# Designing a minibinder against an ArsC family protein

The target is an ArsC family protein from Flavobacteriaceae; the family is best known for its arsenate reductases. The binder is a minibinder of 69 residues. Every structure and every binding outcome described here comes from a model, and none of it has been measured in a laboratory.

Target sequence: MGIIANNDNEIRIYYSSETSIGKQAYAYVVSSEKKVLGIDVSKTKVPGSHWAEMAEALNVGIEKLINREHPDFVKHYGNKNIDLDQHDWLRILENHPETLAFPIVLMGKKVIKIKSPSDFVKYMEPNTRHIEDSNQ

Starting binder sequence: DEEEELEKEFLELFVEFSVLLLEKDEEDFKDFISMIIDILKEGRGKSSASIFRKFYKMIRVLQEMEEEQ

Predicted complex (target, then binder):
Amino acid sequence: MGIIANNDNEIRIYYSSETSIGKQAYAYVVSSEKKVLGIDVSKTKVPGSHWAEMAEALNVGIEKLINREHPDFVKHYGNKNIDLDQHDWLRILENHPETLAFPIVLMGKKVIKIKSPSDFVKYMEPNTRHIEDSNQ
Amino acid sequence: DEEEELEKEFLELFVEFSVLLLEKDEEDFKDFISMIIDILKEGRGKSSASIFRKFYKMIRVLQEMEEEQ
Repeated sequence: MGIIANNDNEIRIYYSSETSIGKQAYAYVVSSEKKVLGIDVSKTKVPGSHWAEMAEALNVGIEKLINREHPDFVKHYGNKNIDLDQHDWLRILENHPETLAFPIVLMGKKVIKIKSPSDFVKYMEPNTRHIEDSNQ
Repeated sequence: DEEEELEKEFLELFVEFSVLLLEKDEEDFKDFISMIIDILKEGRGKSSASIFRKFYKMIRVLQEMEEEQ
């Protein structure tokens, strides 16, 4: 079965403990009152099918999940204008999960990318008057 | 009493973790403070007790993550 849950009482977060935003997002999410499954991609191999499912839910190509400015990406792929297909991008994420561009939170059927603290505060706080469903 | 105890526990933990970050990496300290500020800005209208409880739990998690490295 896929990674998108059927109930709103559980949160799954894909993050890297090697980044400040990853550590911060995880700490904020696990301090909530919901059940949390934290997947530290720097310590746990994530299958390409999970990355593909997340990208599809975010309505972006796989390459948008990758920080192309990351030293390890630049080291292996350089400054080339590379013409990669989706399978190649999935392989990069599988082999170099440290290049993940942002934490990804799954809550119910919502999939949320976390680029800054206000992203996870906005979606995680009980004060929901300003929460929009435009991400769907 | 309960709110005062939470405030004391938070302040002690906040100072301890802040010193740890300053000694390790000033950029991590700045990122931590920025996160606290953003949470306060988005959490306007919440009680002080709930805010302190949230911060205490978060700092405990961050502290444990640093100890694992």

## The site and the starting contacts

The starting binder uses its second and third helices to cover a helical stretch of the target running from Ser20 to Ser31. It also reaches a second patch around the target's Pro117 and Val121.

The surface is mixed. Target residues Ala27, Tyr28, Val30, Pro117 and Val121 offer greasy or aromatic area, while Ser20, Lys23, Gln24 and Ser31 offer polar groups. On the binder, Val61, Leu62 and Met65 of helix 3 cover much of the greasy part. Asp28 and Glu66 each form a salt bridge with the target's Lys23, and Lys46 pairs with the target's Glu125.

Each round tests one or two mutations on the running best, the strongest design so far by prediction.

## Both helices against the Lys23 to Tyr28 stretch

Round 1 combines D28N and F32Y, both on helix 2 of the binder. Applied to this binder, the pair is predicted to be strongly detrimental to binding the target, so the starting design remains the running best. Asp28 begins in a salt bridge with the target's Lys23, and Phe32 only grazes Gln24. With both changes, the model no longer settles on a reliable binding position. Asparagine has no charge to offer Lys23, which may contribute, but the two mutations were not separated.

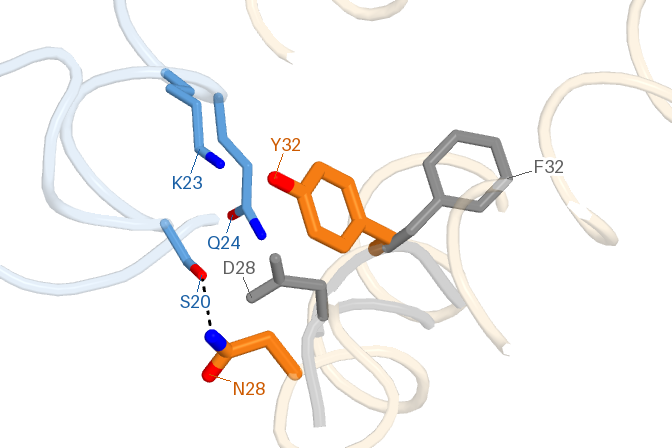
D28N and F32Y near the target's Ser20, Lys23 and Gln24, with old side chains in gray, new ones in orange and target residues in blue. These views use one predicted model apiece and draw its polar contacts as dashes; the description keeps to bonds found in a majority of the models.

Round 2 tries M58W, in the middle of helix 3. In the presence of M58W, predicted binding to the target appears diminished, and the mutation is dropped. Met58 lies against the target's Ala27 and Tyr28. Trp58 keeps both neighbors and adds Gln24, including a hydrogen bond to its backbone. Elsewhere, Asp31 loses the hydrogen bond its own backbone made to Gln24. More contact does not bring a better prediction here, perhaps because the larger side chain disturbs its surroundings.

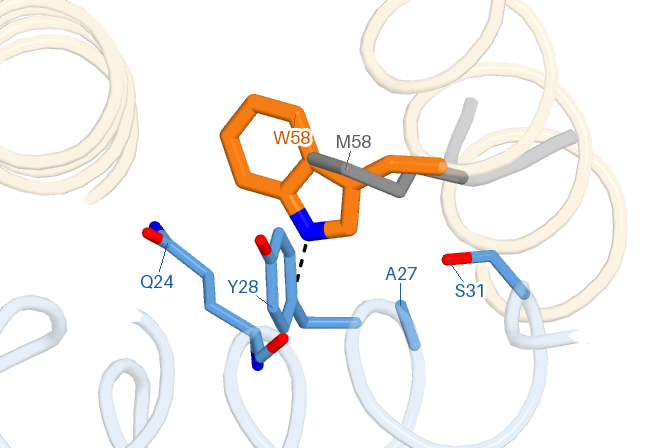
M58W beside the target's Gln24, Ala27, Tyr28 and Ser31.

Round 3 pairs D31F on helix 2 with L62F on helix 3. The modelled interface with the target after D31F and L62F is plausibly much less stable, and neither change is kept. Asp31 starts with a hydrogen bond to the target's Ser20, and Leu62 rests against Lys23 and Ala27. The double mutant has no dependable predicted placement. Phenylalanine cannot replace the aspartate's polar contact with Ser20, a likely cost, though the share owed to L62F is unknown.

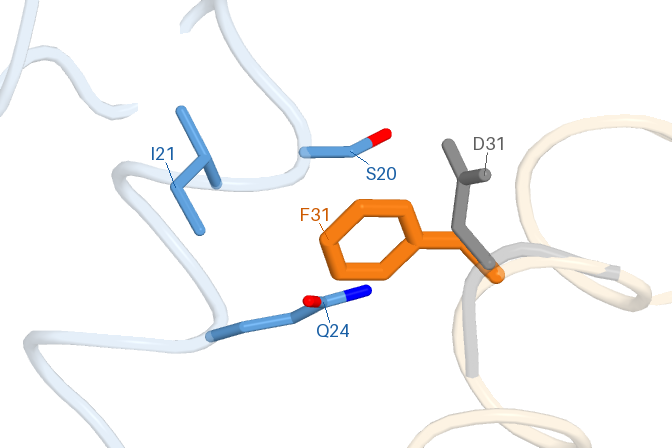
D31F laid onto the earlier design's pose, with the target's Ser20, Ile21 and Gln24.

## Along helix 3

Round 4 changes Lys54, near the start of helix 3, through K54N. In terms of predicted binding, K54N is neither a gain nor a loss relative to the running best, which stays as it was. Lys54 makes hydrogen bonds to the backbone of the target's Tyr28 and to Ser31. The shorter Asn54 does little more than brush Ser31. Losing those contacts at almost no predicted cost suggests that they contribute little.

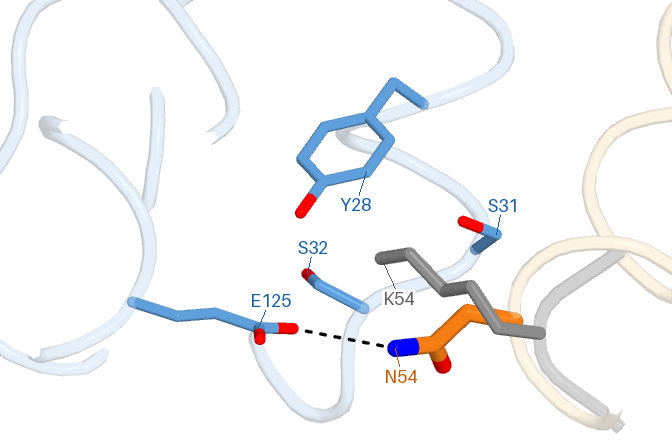
K54N with the target's Tyr28, Ser31, Ser32 and Glu125.

Round 5 moves to Val61, farther along the same helix, with V61E. Applied to this binder, V61E is predicted to be detrimental to binding the target, so Val61 stays. Both side chains touch the same three target residues: Tyr26, Ala27 and Val30. What differs is the chemistry, since glutamate brings a charge to largely greasy neighbors, and this probably carries a cost. Asp31 also loses its packing against Ser20 and its backbone hydrogen bond to Gln24.

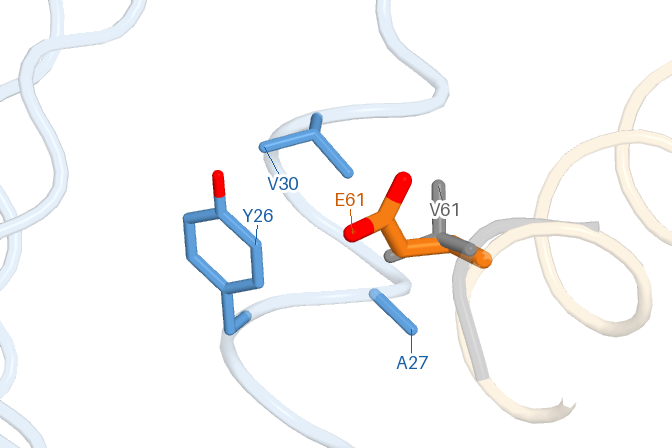
V61E against the target's Tyr26, Ala27 and Val30.

Round 6 tests E66A, near the end of helix 3. In the presence of E66A, predicted binding to the target appears diminished, and Glu66 is retained. Glu66 forms a salt bridge with the target's Lys23, whereas Ala66 has no lasting contact with the target. Asp38 picks up a hydrogen bond to the backbone of Ser118, but that does not rescue the prediction. The lost pairing of opposite charges is the likeliest reason.

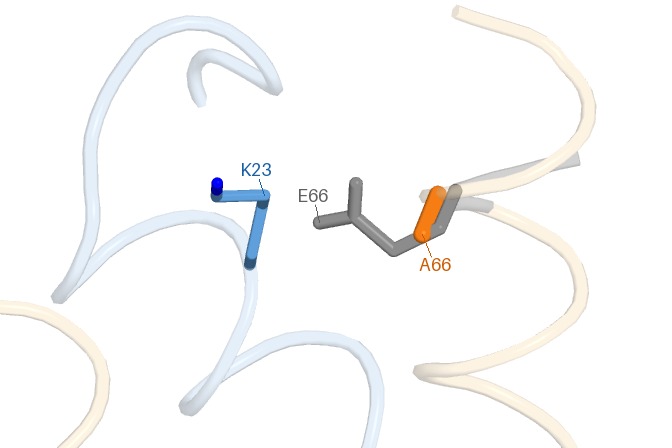
E66A next to the target's Lys23.

## Helix 2 facing Gln24 and Pro117

Round 7 turns to the middle of helix 2 with M35F. The modelled interface with the target after M35F is plausibly more stable, and Phe35 is carried forward in the new running best. Met35 sits against the target's Gln24 and Pro117. Phe35 keeps Gln24 and now meets Tyr28 and Phe120. An aromatic ring seems well suited to these aromatic neighbors.

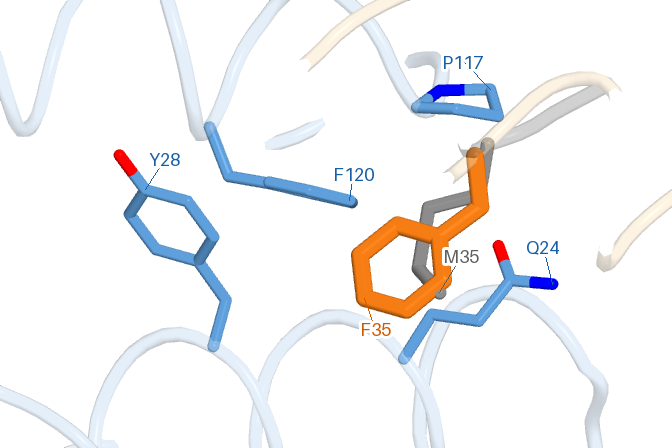
M35F among the target's Gln24, Tyr28, Pro117 and Phe120.

Round 8 revisits that position with F35R. In terms of predicted binding, F35R is a large step backward from the running best, so Phe35 remains. The contacts with Gln24, Tyr28 and Phe120 give way to a model without a trustworthy binding position. Arginine puts a positive charge where an aromatic ring had been, which probably suits this partly greasy spot poorly.

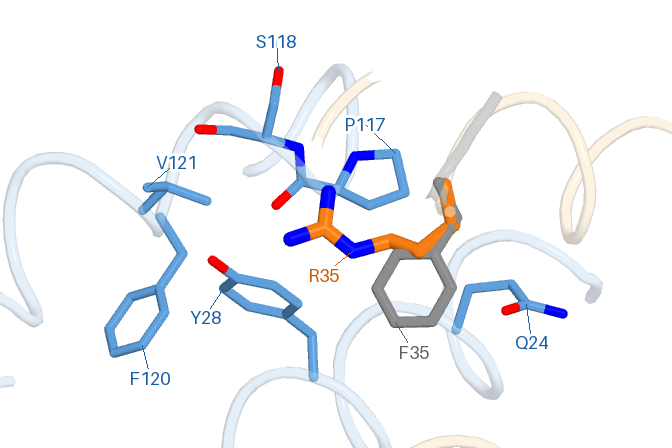
F35R with the target's Gln24, Tyr28, Pro117, Ser118, Phe120 and Val121.

Round 9 goes one turn along helix 2 with D38Y. Applied to this binder, D38Y is predicted to be detrimental to binding the target, and Asp38 is kept. Asp38 touches the target's Pro117 and Ser118 and makes a hydrogen bond to the backbone of Ser118. Tyr38 touches the same two residues without that bond, while nearby Ile39 loses contact with Val121. The missing polar contact may explain part of the drop.

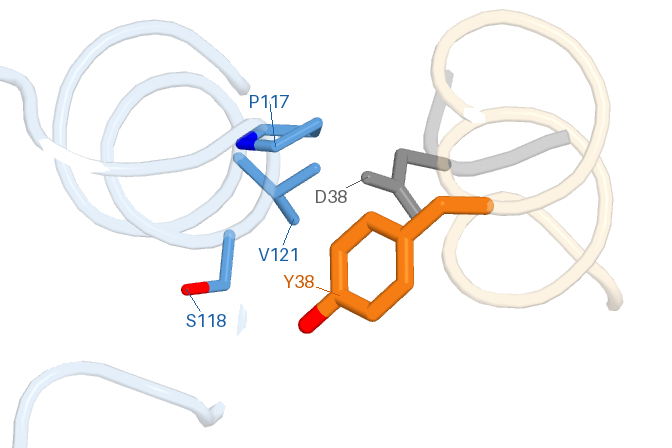
D38Y beside the target's Pro117, Ser118 and Val121.

## The loop and helix 3 beside Ser31

Round 10 joins K46M, in the loop between the helices, with K57I on helix 3. In the presence of K46M and K57I, predicted binding to the target appears enhanced, and both mutations enter the running best. Lys46 gives up a salt bridge with the target's Glu125, and Met46 has no steady contact in its place. Lys57 only skims Ser31, while Ile57 lies against Val30, Ser31 and Glu33. Arg53 also gains a salt bridge with Glu33. The greasy contact made by Ile57 is a plausible source of the gain, but the mutations were never tested apart.

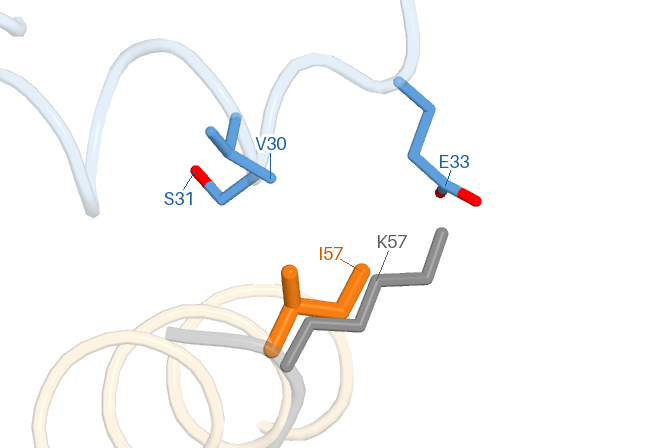
K57I alongside the target's Val30, Ser31 and Glu33.

Round 11 returns to Val61 with V61T. The modelled interface with the target after V61T is plausibly less stable, and valine holds its place. Val61 covers the target's Tyr26, Ala27 and Val30, but Thr61 loses Val30. The two side chains are similar in size, so threonine's added polarity is the likelier problem, in keeping with the result for glutamate here.

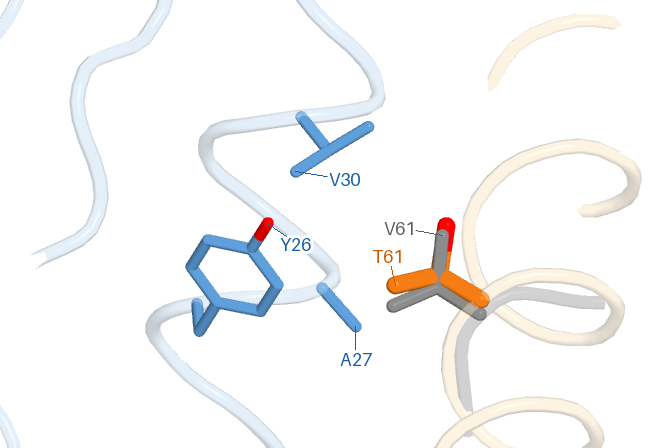
V61T with the target's Tyr26, Ala27 and Val30.

Round 12 makes a second change at Met58, M58I. In terms of predicted binding, M58I is neither a gain nor a loss relative to the running best, and methionine stays. Ile58 preserves the contacts with the target's Ala27 and Tyr28 and adds Ser31, while Lys54 loses its packing there. Swapping one medium-sized greasy side chain for another appears tolerable, unlike the much larger tryptophan.

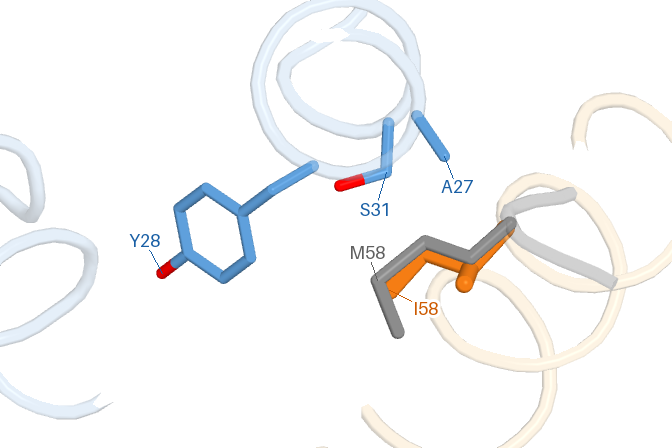
M58I near the target's Ala27, Tyr28 and Ser31.

## Helix 2 from Gln24 to Val121

Round 13 combines F32N and E42F on helix 2. Applied to this binder, the pair is predicted to be strongly detrimental to binding the target, so neither is adopted. Yet the listed contacts hardly move: residue 32 still just grazes the target's Gln24, and residue 42 still lies against Ser118 and Val121. The contacts do not explain the large drop, nor can it be assigned to either mutation.

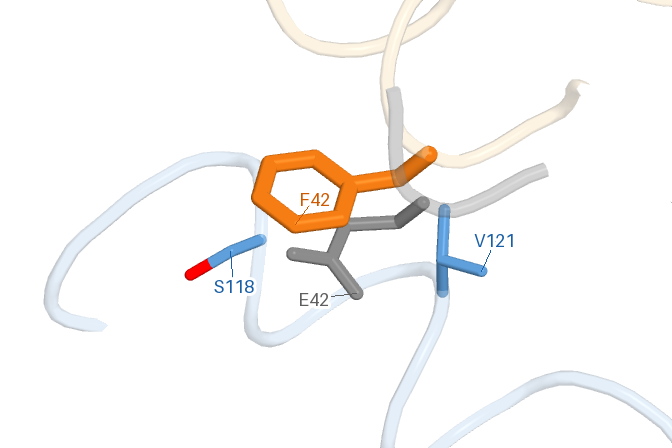
E42F against the target's Ser118 and Val121.

Round 14 tests F35I. In the presence of F35I, predicted binding to the target appears diminished, and Phe35 is kept. Phe35 now rests against the target's Gln24, Pro117 and Phe120. Ile35 keeps the first two but loses Phe120. Asp28 regains a salt bridge with Lys23, without making up the difference. Isoleucine is greasy but lacks an aromatic ring, which may be what this spot misses.

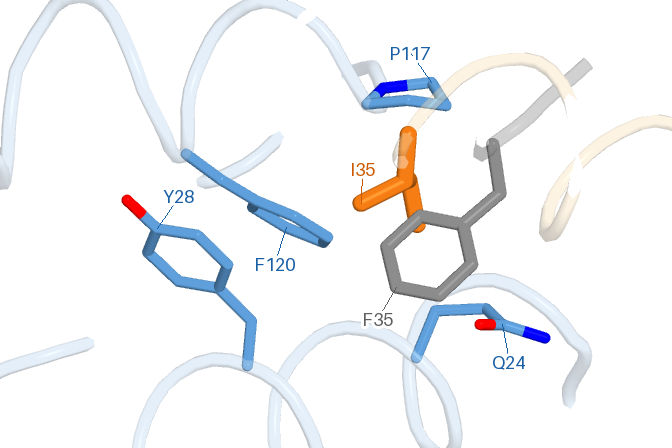
F35I with the target's Gln24, Tyr28, Pro117 and Phe120.

Round 15 places histidine at the same position, F35H. The modelled interface with the target after F35H is plausibly more stable, and His35 joins the running best. It gives up Phe120 but touches Ile21 and Pro117 and forms a hydrogen bond to Gln24. Nearby, Phe32 gains contact with Gln24, and Asp38 gains a hydrogen bond to Ser116. Histidine is both aromatic and polar, a combination that seems to fit this mixed patch.

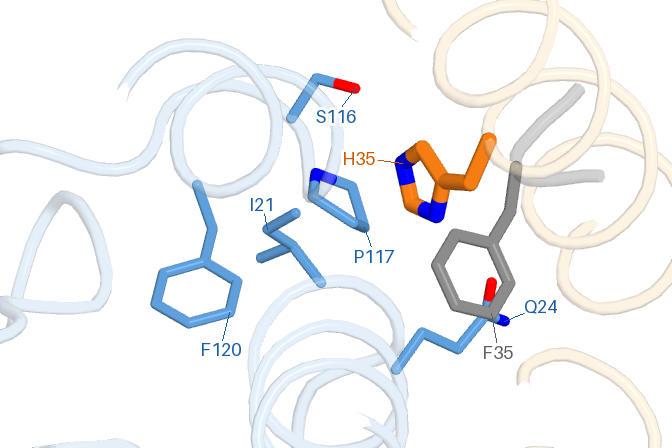
F35H among the target's Ile21, Gln24, Ser116, Pro117 and Phe120.

Round 16 makes a small change of shape with I39L. In terms of predicted binding, I39L is a large step backward from the running best, and Ile39 remains. Ile39 touches the target's Tyr28, Pro117, Ser118 and Val121. Leu39 loses Val121, and Ile57 separately loses Val30 and Glu33. Both side chains are greasy and equal in size, so the difference probably lies in their branching.

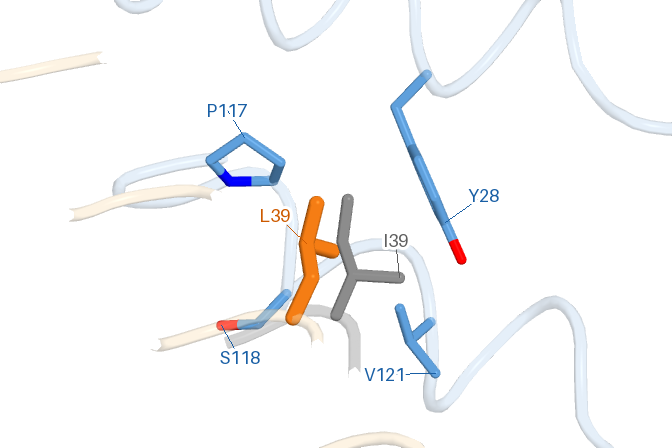
I39L beside the target's Tyr28, Pro117, Ser118 and Val121.

The overall best is therefore the design from round 15, the starting binder with M35H, K46M and K57I. It is predicted to bind far better than the start.

Final binder sequence: DEEEELEKEFLELFVEFSVLLLEKDEEDFKDFISHIIDILKEGRGMSSASIFRKFYIMIRVLQEMEEEQ

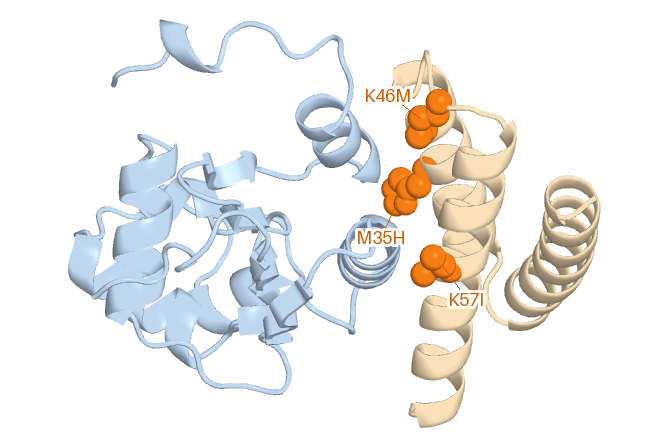
The whole final complex, with the target in pale blue, the binder in pale orange and the side chains that differ from the start as orange spheres.

## What this target wants from a binder

On helix 2, the predictions favor an aromatic side chain at position 35, facing the target's Gln24 and Pro117. Histidine does best, phenylalanine comes next, and isoleucine and arginine both fall behind phenylalanine. Position 38 favors aspartate, which can form hydrogen bonds with the target's serines, over tyrosine. Position 39 favors isoleucine, and even leucine is costly.

On helix 3, position 61 should stay greasy against the target's Tyr26, Ala27 and Val30, since both threonine and glutamate lose ground. Position 58 accepts methionine or isoleucine but not tryptophan. Glu66 is worth keeping for its charge pairing with the target's Lys23. Position 54 looks more forgiving.

Other lessons are less certain. Isoleucine at 57 and methionine at 46 are favored together, with their shares unknown. Changes to Asp28, Phe32, Asp31, Leu62 and Glu42 appeared only in pairs that fared badly, so caution is sensible there, without blaming any single one.

Above all, the predictions favor matching chemistry over collecting contacts: tryptophan at 58 added contacts and still lost ground. Avoid placing charge against the greasy patches, and avoid giving up the charge pairing with Lys23.